# Mutating a minibinder against phosphopantetheine adenylyltransferase

Our target is phosphopantetheine adenylyltransferase from Spirochaetota.

Target sequence: MPTALYPGSFDPITMGHIDIIRRASQIFDDLVIGVIHNPNKKSLFSLEKRKEMVREFLKDDKINAKVVSFEGLLVNFVKENKIKVIIRGLRATTDFEYELTLSLMNKELYPEQETIFLMASSQYSFVSSNLMKEVFNYNGDISKYVPPKVLEEMKKLKQ

Starting binder: MKEEKRFEKAKEEMEEIFKVFKKYYNKGIITEKTYKLVFEDIYPDLKGPYKELLNEFLKRLRE

Every structure and binding change you meet here is a computational prediction, and none has been observed experimentally.

## Step 1: histidine in place of Thr34, valine in place of Leu37

We begin in the binder's second helix. The starting design, our current lead, has no reliable placement on the target, so we cannot say what either residue touches. What these mutations produce is weaker predicted binding. The variant cannot be placed either, so contacts offer no explanation.

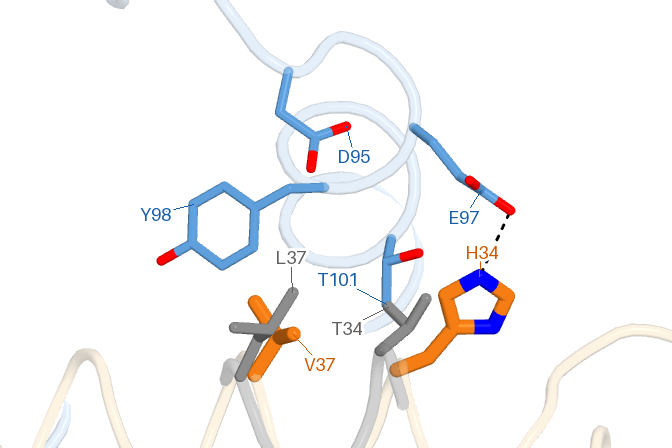
Histidine in place of Thr34 and valine in place of Leu37, with old side chains gray, new ones orange, and target residues including Tyr98 and Thr101 blue. Throughout, dashed lines are the polar contacts of just the one model drawn; a bond that most other predictions lack is treated as absent in the text.

## Step 2: histidine in place of Lys23

Back on the starting design, we turn to Lys23 in the first helix, whose partners are likewise unknown. Histidine here is a predicted loss for binding. The placement stays unresolved, and we keep lysine.

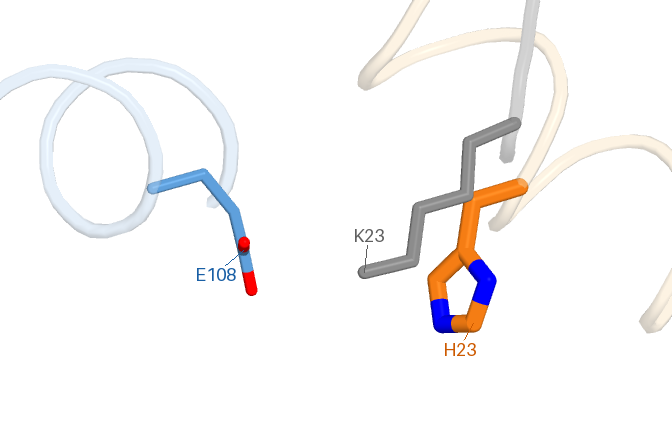
Histidine in place of Lys23, with the target's Glu108.

## Step 3: leucine in place of Val20, glutamine in place of Phe21

These first-helix neighbors also have no contacts we can trust. Bottom line on the pair: poorer predicted binding. Glutamine may remove useful hydrophobic surface, but without a settled complex that is a guess. The starting design stays.

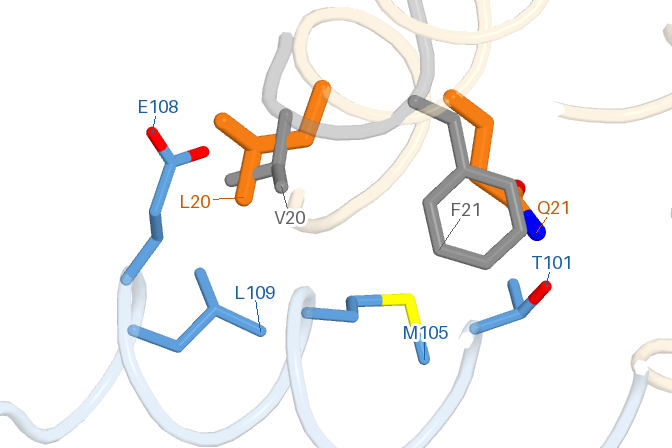
Leucine in place of Val20 and glutamine in place of Phe21, with the target's Thr101, Met105, Glu108 and Leu109.

## Step 4: tryptophan in place of Tyr24

Now we enlarge a first-helix aromatic, again with no known partners. What tryptophan produces is tighter predicted binding, and this becomes the current lead. We also get a defined complex, with Trp24 lying against the target's Leu104 and Met105. The broader, less polar ring probably covers this hydrophobic stretch of helix better.

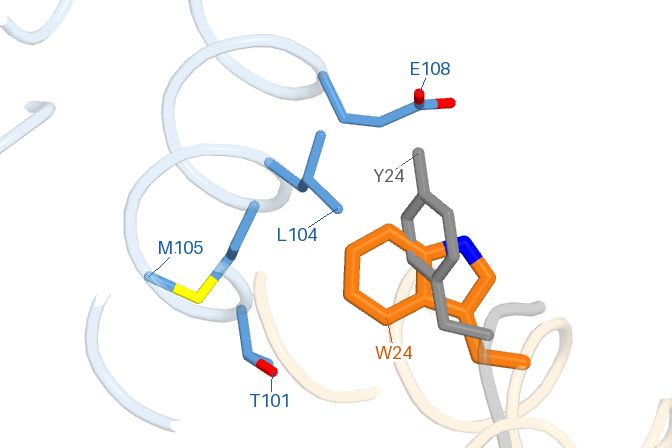
Tryptophan in place of Tyr24, with target residues including Leu104 and Met105.

## Step 5: lysine in place of Glu13

The binder's Glu13, in the first helix, rests against the target's loop residues Gly72 and Leu73 and hydrogen-bonds to the Leu73 backbone. Reversing its charge is a large predicted loss for binding. The binder's position becomes uncertain, plausibly because lysine's side chain cannot accept that hydrogen bond. Glutamate stays.

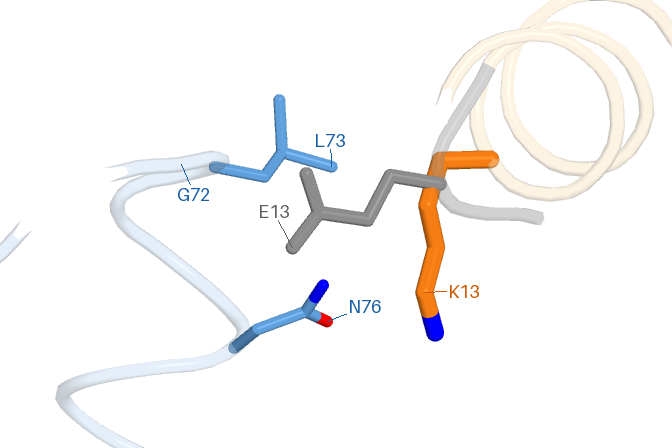
Lysine in place of Glu13, with the target's Gly72, Leu73 and Asn76.

## Step 6: leucine in place of Val38, serine in place of Ile42

In the binder's second helix, Val38 meets the target's Tyr98 and Leu102, while Ile42 meets the target's Gly72. Bottom line on these mutations: poorer computed binding, so neither is kept.

Leu38 still reaches the target's Tyr98 but trades Leu102 for Met105, and Ser42 only grazes the target's Asn38 and Leu73. The binder's Leu37 also loses its backbone hydrogen bond to Tyr98. A shifted helix or the loss of isoleucine's bulk could be responsible.

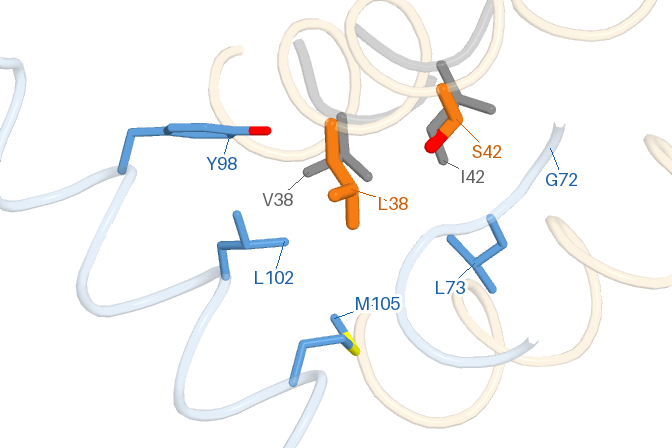
Leucine in place of Val38 and serine in place of Ile42, with the target's Gly72, Leu73, Tyr98, Leu102 and Met105.

## Step 7: glutamine in place of Glu13, phenylalanine in place of Tyr50

Recall that Glu13 bonds to the target's Leu73 backbone. Tyr50, in the binder's third helix, just brushes the target's Asn40. What this pair produces is much weaker predicted binding. No dependable complex emerges, and this step alone cannot separate the mutations. We drop both.

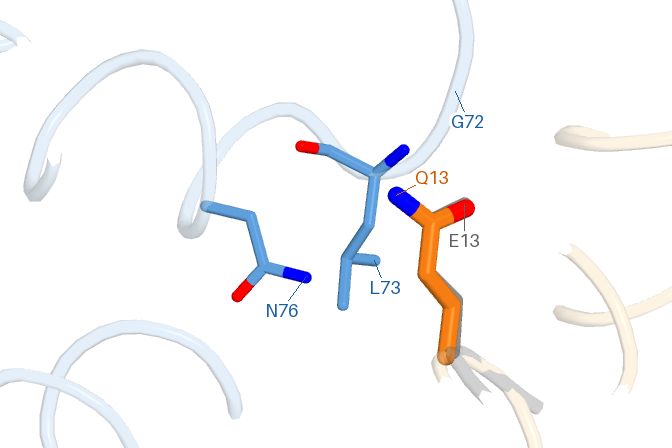
Glutamine in place of Glu13, with the target's Gly72, Leu73 and Asn76.

## Step 8: leucine in place of Phe21, threonine in place of Tyr43

The binder's Phe21 sits against the target's Thr101 and Met105, while Tyr43, in the second helix, skims the target's Gly72. Removing both rings is a predicted loss for binding, and the current lead stands. The placement turns uncertain. Perhaps leucine fills less space against the target's helix, though threonine may contribute too.

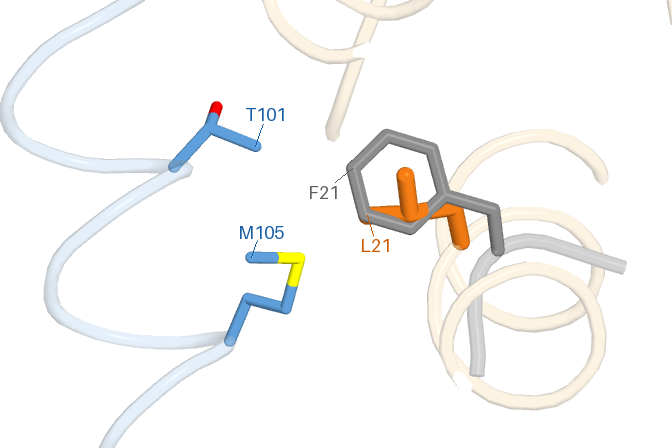
Leucine in place of Phe21, with the target's Thr101 and Met105.

## Step 9: tryptophan in place of Glu13, alanine in place of Pro44

Glu13 holds the target's Gly72 and Leu73, and Pro44, in a binder loop, leans on the target's Asn38 and Lys41. Bottom line here: poorer predicted binding, so we keep neither. There are no trustworthy new contacts to inspect, but a bulky ring seems a poor substitute for a hydrogen-bond acceptor.

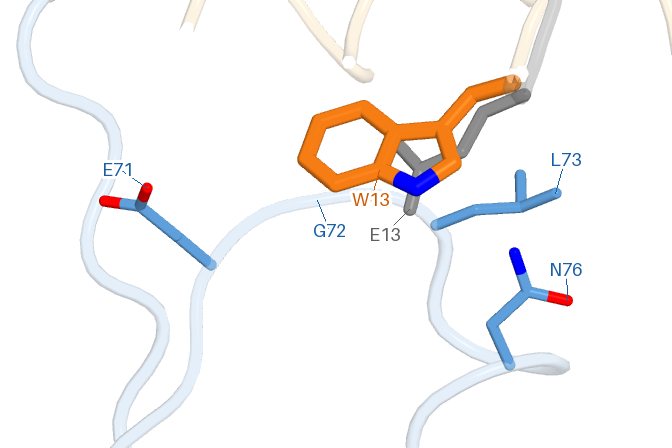
Tryptophan in place of Glu13, with the target's Glu71, Gly72, Leu73 and Asn76.

## Step 10: glutamine in place of Glu13

This time only Glu13, the partner of the target's Leu73 backbone, changes. What glutamine produces is much weaker predicted binding, and the defined placement goes too. Glutamine has nearly the same shape and can still hydrogen-bond, so the negative charge appears to matter. This mutation alone could account for step 7. We keep glutamate.

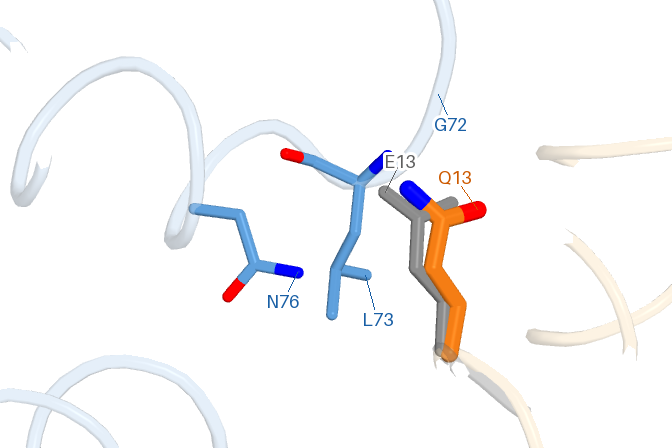
Glutamine in place of Glu13, with the target's Gly72, Leu73 and Asn76.

## Step 11: methionine in place of Lys9, glutamate in place of Asp41

Both binder residues make only glancing contact, Lys9 in the first helix with the target's Glu71, and Asp41 in the second with the target's Tyr98 and Leu102. The pair is a large predicted loss for binding and is discarded. The complex is no longer well defined. Such light contacts hardly explain this, although lost attraction to Glu71 might contribute.

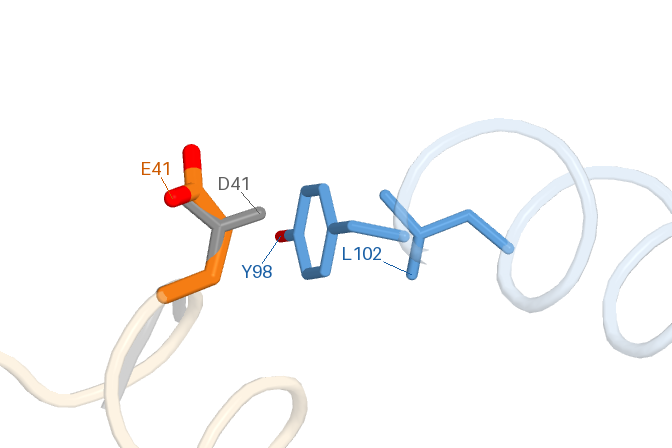
Glutamate in place of Asp41, with the target's Tyr98 and Leu102.

## Step 12: methionine in place of Leu37, glycine in place of Pro44

The binder's Leu37 lies against the target's Tyr98 and hydrogen-bonds to it through its own backbone. Pro44 rests on the target's Asn38 and Lys41. Bottom line on this pair: greatly improved predicted binding, and both join Trp24 in the current lead.

Met37 preserves leucine's interactions, and Gly44 has only faint contact with proline's partners. The gains lie nearby, where Ile42 now reaches the target's Leu73 and the Tyr43 backbone hydrogen-bonds to the target's Asn40. Glycine's flexibility may let the end of the second helix settle, but we cannot credit either mutation alone.

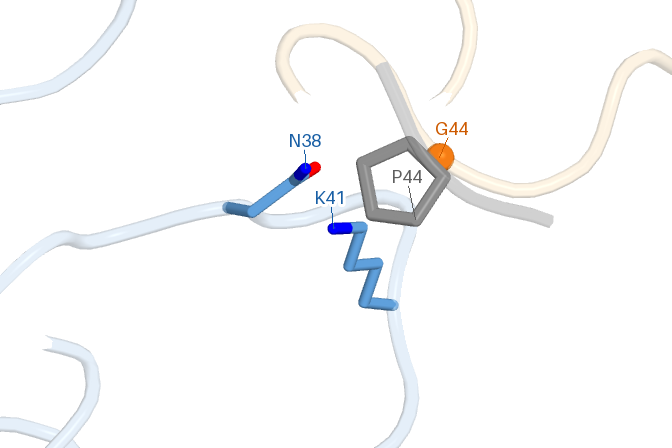
Glycine in place of Pro44, with the target's Asn38 and Lys41.

## Step 13: aspartate in place of Glu13, valine in place of Ile17

Here we shorten two first-helix side chains. Glu13 bonds to the target's Leu73 backbone, and Ile17 touches the target's Leu73 and Met105. What the shortening produces is tighter predicted binding, so both mutations carry forward.

Val17 keeps isoleucine's partners. Asp13 stays against Leu73 but now hydrogen-bonds to the target's Asn76, which the binder's Glu16 releases. So that particular backbone bond looks dispensable, and the common thread at position 13 seems to be an acid.

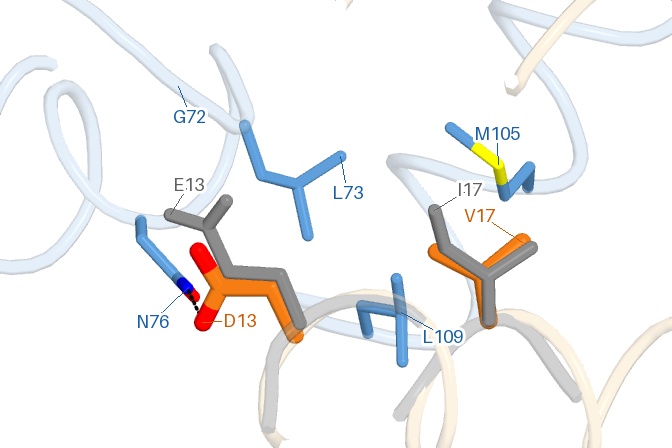
Aspartate in place of Glu13 and valine in place of Ile17, with target residues including Leu73, Asn76 and Met105.

## Step 14: arginine in place of Tyr50

The binder's Tyr50 scarcely reaches the target's Asn40. Arginine here is a large predicted loss for binding, so tyrosine stays. Notice that Arg50 makes closer contact with Asn40 and hydrogen-bonds to it, while Val38 loses the target's Leu102. The new polar contact may come at the expense of more valuable hydrophobic packing.

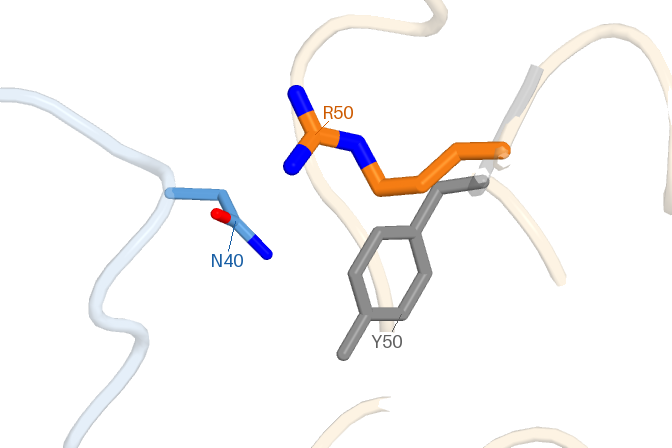
Arginine in place of Tyr50, with the target's Asn40.

## Step 15: glutamate in place of Asp41, leucine in place of Tyr43

In the current lead, Asp41 touches and hydrogen-bonds to the target's Tyr98, while Tyr43 only brushes the target's Asn38 and Asn40. Bottom line on these mutations: far poorer predicted binding, and neither is kept.

Glu41 retains aspartate's interactions, and the binder's Leu43, Asp45 and Tyr50 all engage Asn40. But Met37 loses its backbone bond to Tyr98, and Ile42 leaves the target's Gly72. Again, the binder may be leaning toward Asn40 at a cost to its second helix.

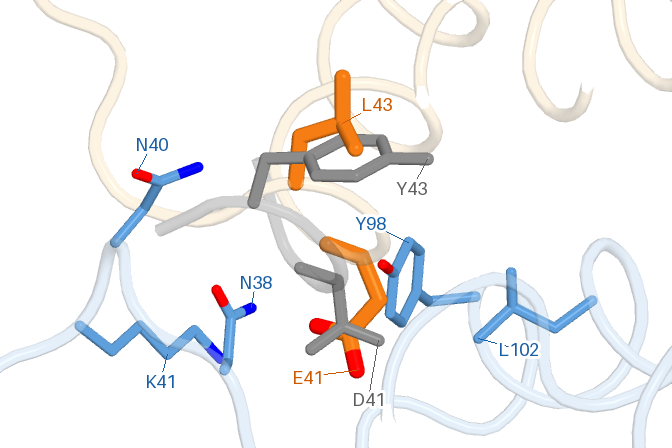
Glutamate in place of Asp41 and leucine in place of Tyr43, with target residues including Asn38, Asn40 and Tyr98.

## Step 16: serine in place of Met1, phenylalanine in place of Trp24

Met1, at the binder's tip, has no lasting target contact, whereas Trp24 covers the target's Leu104 and Met105. What this pair produces is weaker predicted binding, leaving the current lead unchanged.

Phe24 reaches only Leu104. The binder's Ile30 picks up the target's Thr101, but Met37 loses its bond to the target's Tyr98, and Ile42 slips off the target's Leu73. The smaller ring is the likelier cause, though it is not tested alone.

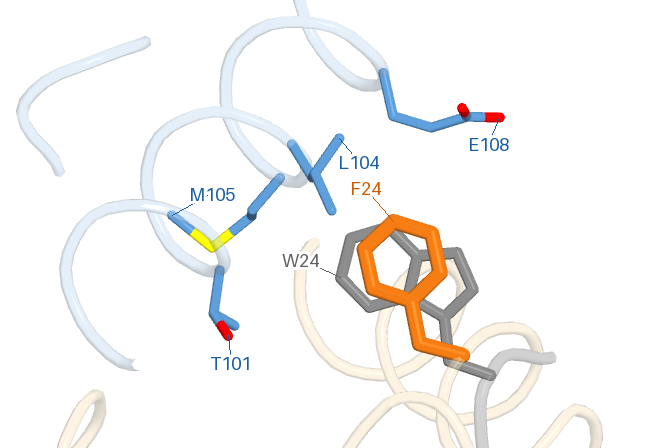
Phenylalanine in place of Trp24, with target residues including Leu104 and Met105.

## Step 17: asparagine in place of Arg6, isoleucine in place of Thr34

Arg6, early in the first helix, lies along the target's Pro39 and Glu71 and forms a salt bridge with the latter. Thr34 meets the target's Thr101. The pair is a predicted loss for binding and is dropped. Ile34 keeps threonine's partner, but short, neutral Asn6 hardly reaches Glu71, which suggests the missing salt bridge matters.

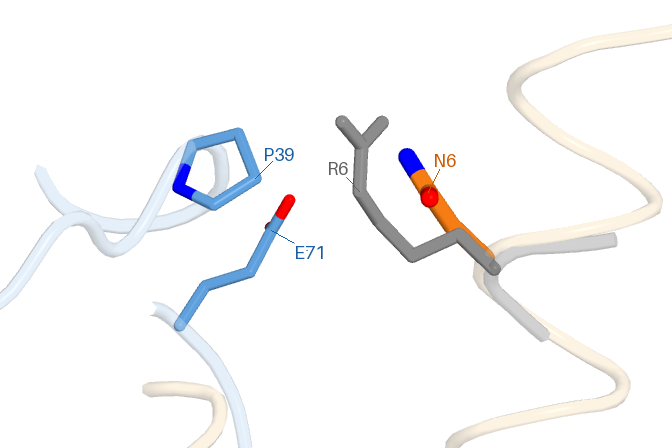
Asparagine in place of Arg6, with the target's Pro39 and Glu71.

## Step 18: phenylalanine in place of Trp24, isoleucine in place of Thr34

Both binder residues face one target helix, Trp24 at Leu104 and Met105, and Thr34 at Thr101. Bottom line on the combination: far poorer predicted binding, so it is not kept.

Ile34 adds the target's Glu97, and the binder's Val20 and Ile30 gain the target's Met105 and Thr101, respectively. Yet, as in step 16, Phe24 misses Met105 and Met37 loses its bond to the target's Tyr98. The added contacts apparently cannot compensate.

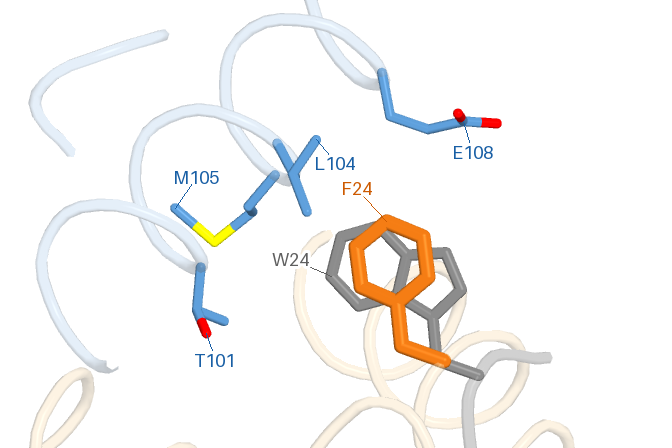
Phenylalanine in place of Trp24, with the target's Thr101, Leu104, Met105 and Glu108.

## What this target wants from a binder

The best design comes from step 13. It carries Asp13, Val17, Trp24, Met37 and Gly44, and is predicted to bind far better than the start, with a well-defined interface.

Final binder: MKEEKRFEKAKEDMEEVFKVFKKWYNKGIITEKTYKMVFEDIYGDLKGPYKELLNEFLKRLRE

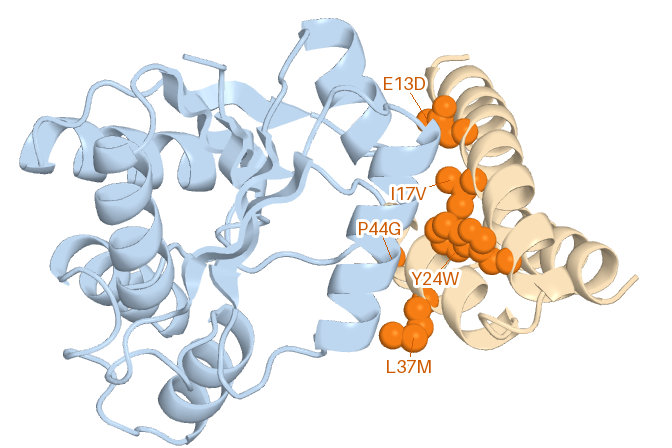
The final complex, with the target pale blue, the binder pale orange, and side chains that differ from the start as orange spheres.

On the binder's first helix, the predictions favor a hydrophobic face. Trp24 spans the target's Leu104 and Met105, while Val17, Val20 and Phe21 cover surrounding target surface, including Leu73, Thr101 and Leu109. Charged residues frame that face: an acid at position 13 beside the target's Leu73 and Asn76, and Arg6 and Lys23 paired with the target's Glu71 and Glu108.

On the second helix, they favor holding the target's Tyr98 through the Met37 backbone, Val38 and Asp41, with Thr34 against the target's Thr101 and hydrophobic Ile42 against its Gly72 and Leu73. Glycine in the following loop is favored, at least together with Met37.

The predictions argue against removing the acid at position 13 or putting arginine at 50. Less certainly, because the mutations come in pairs, they disfavor smaller side chains at 6, 21 and 42, phenylalanine at 24, and glutamate at 41. And be wary of extra contacts with the target's Asn40 when they loosen the modelled hold on its Tyr98 or Leu102.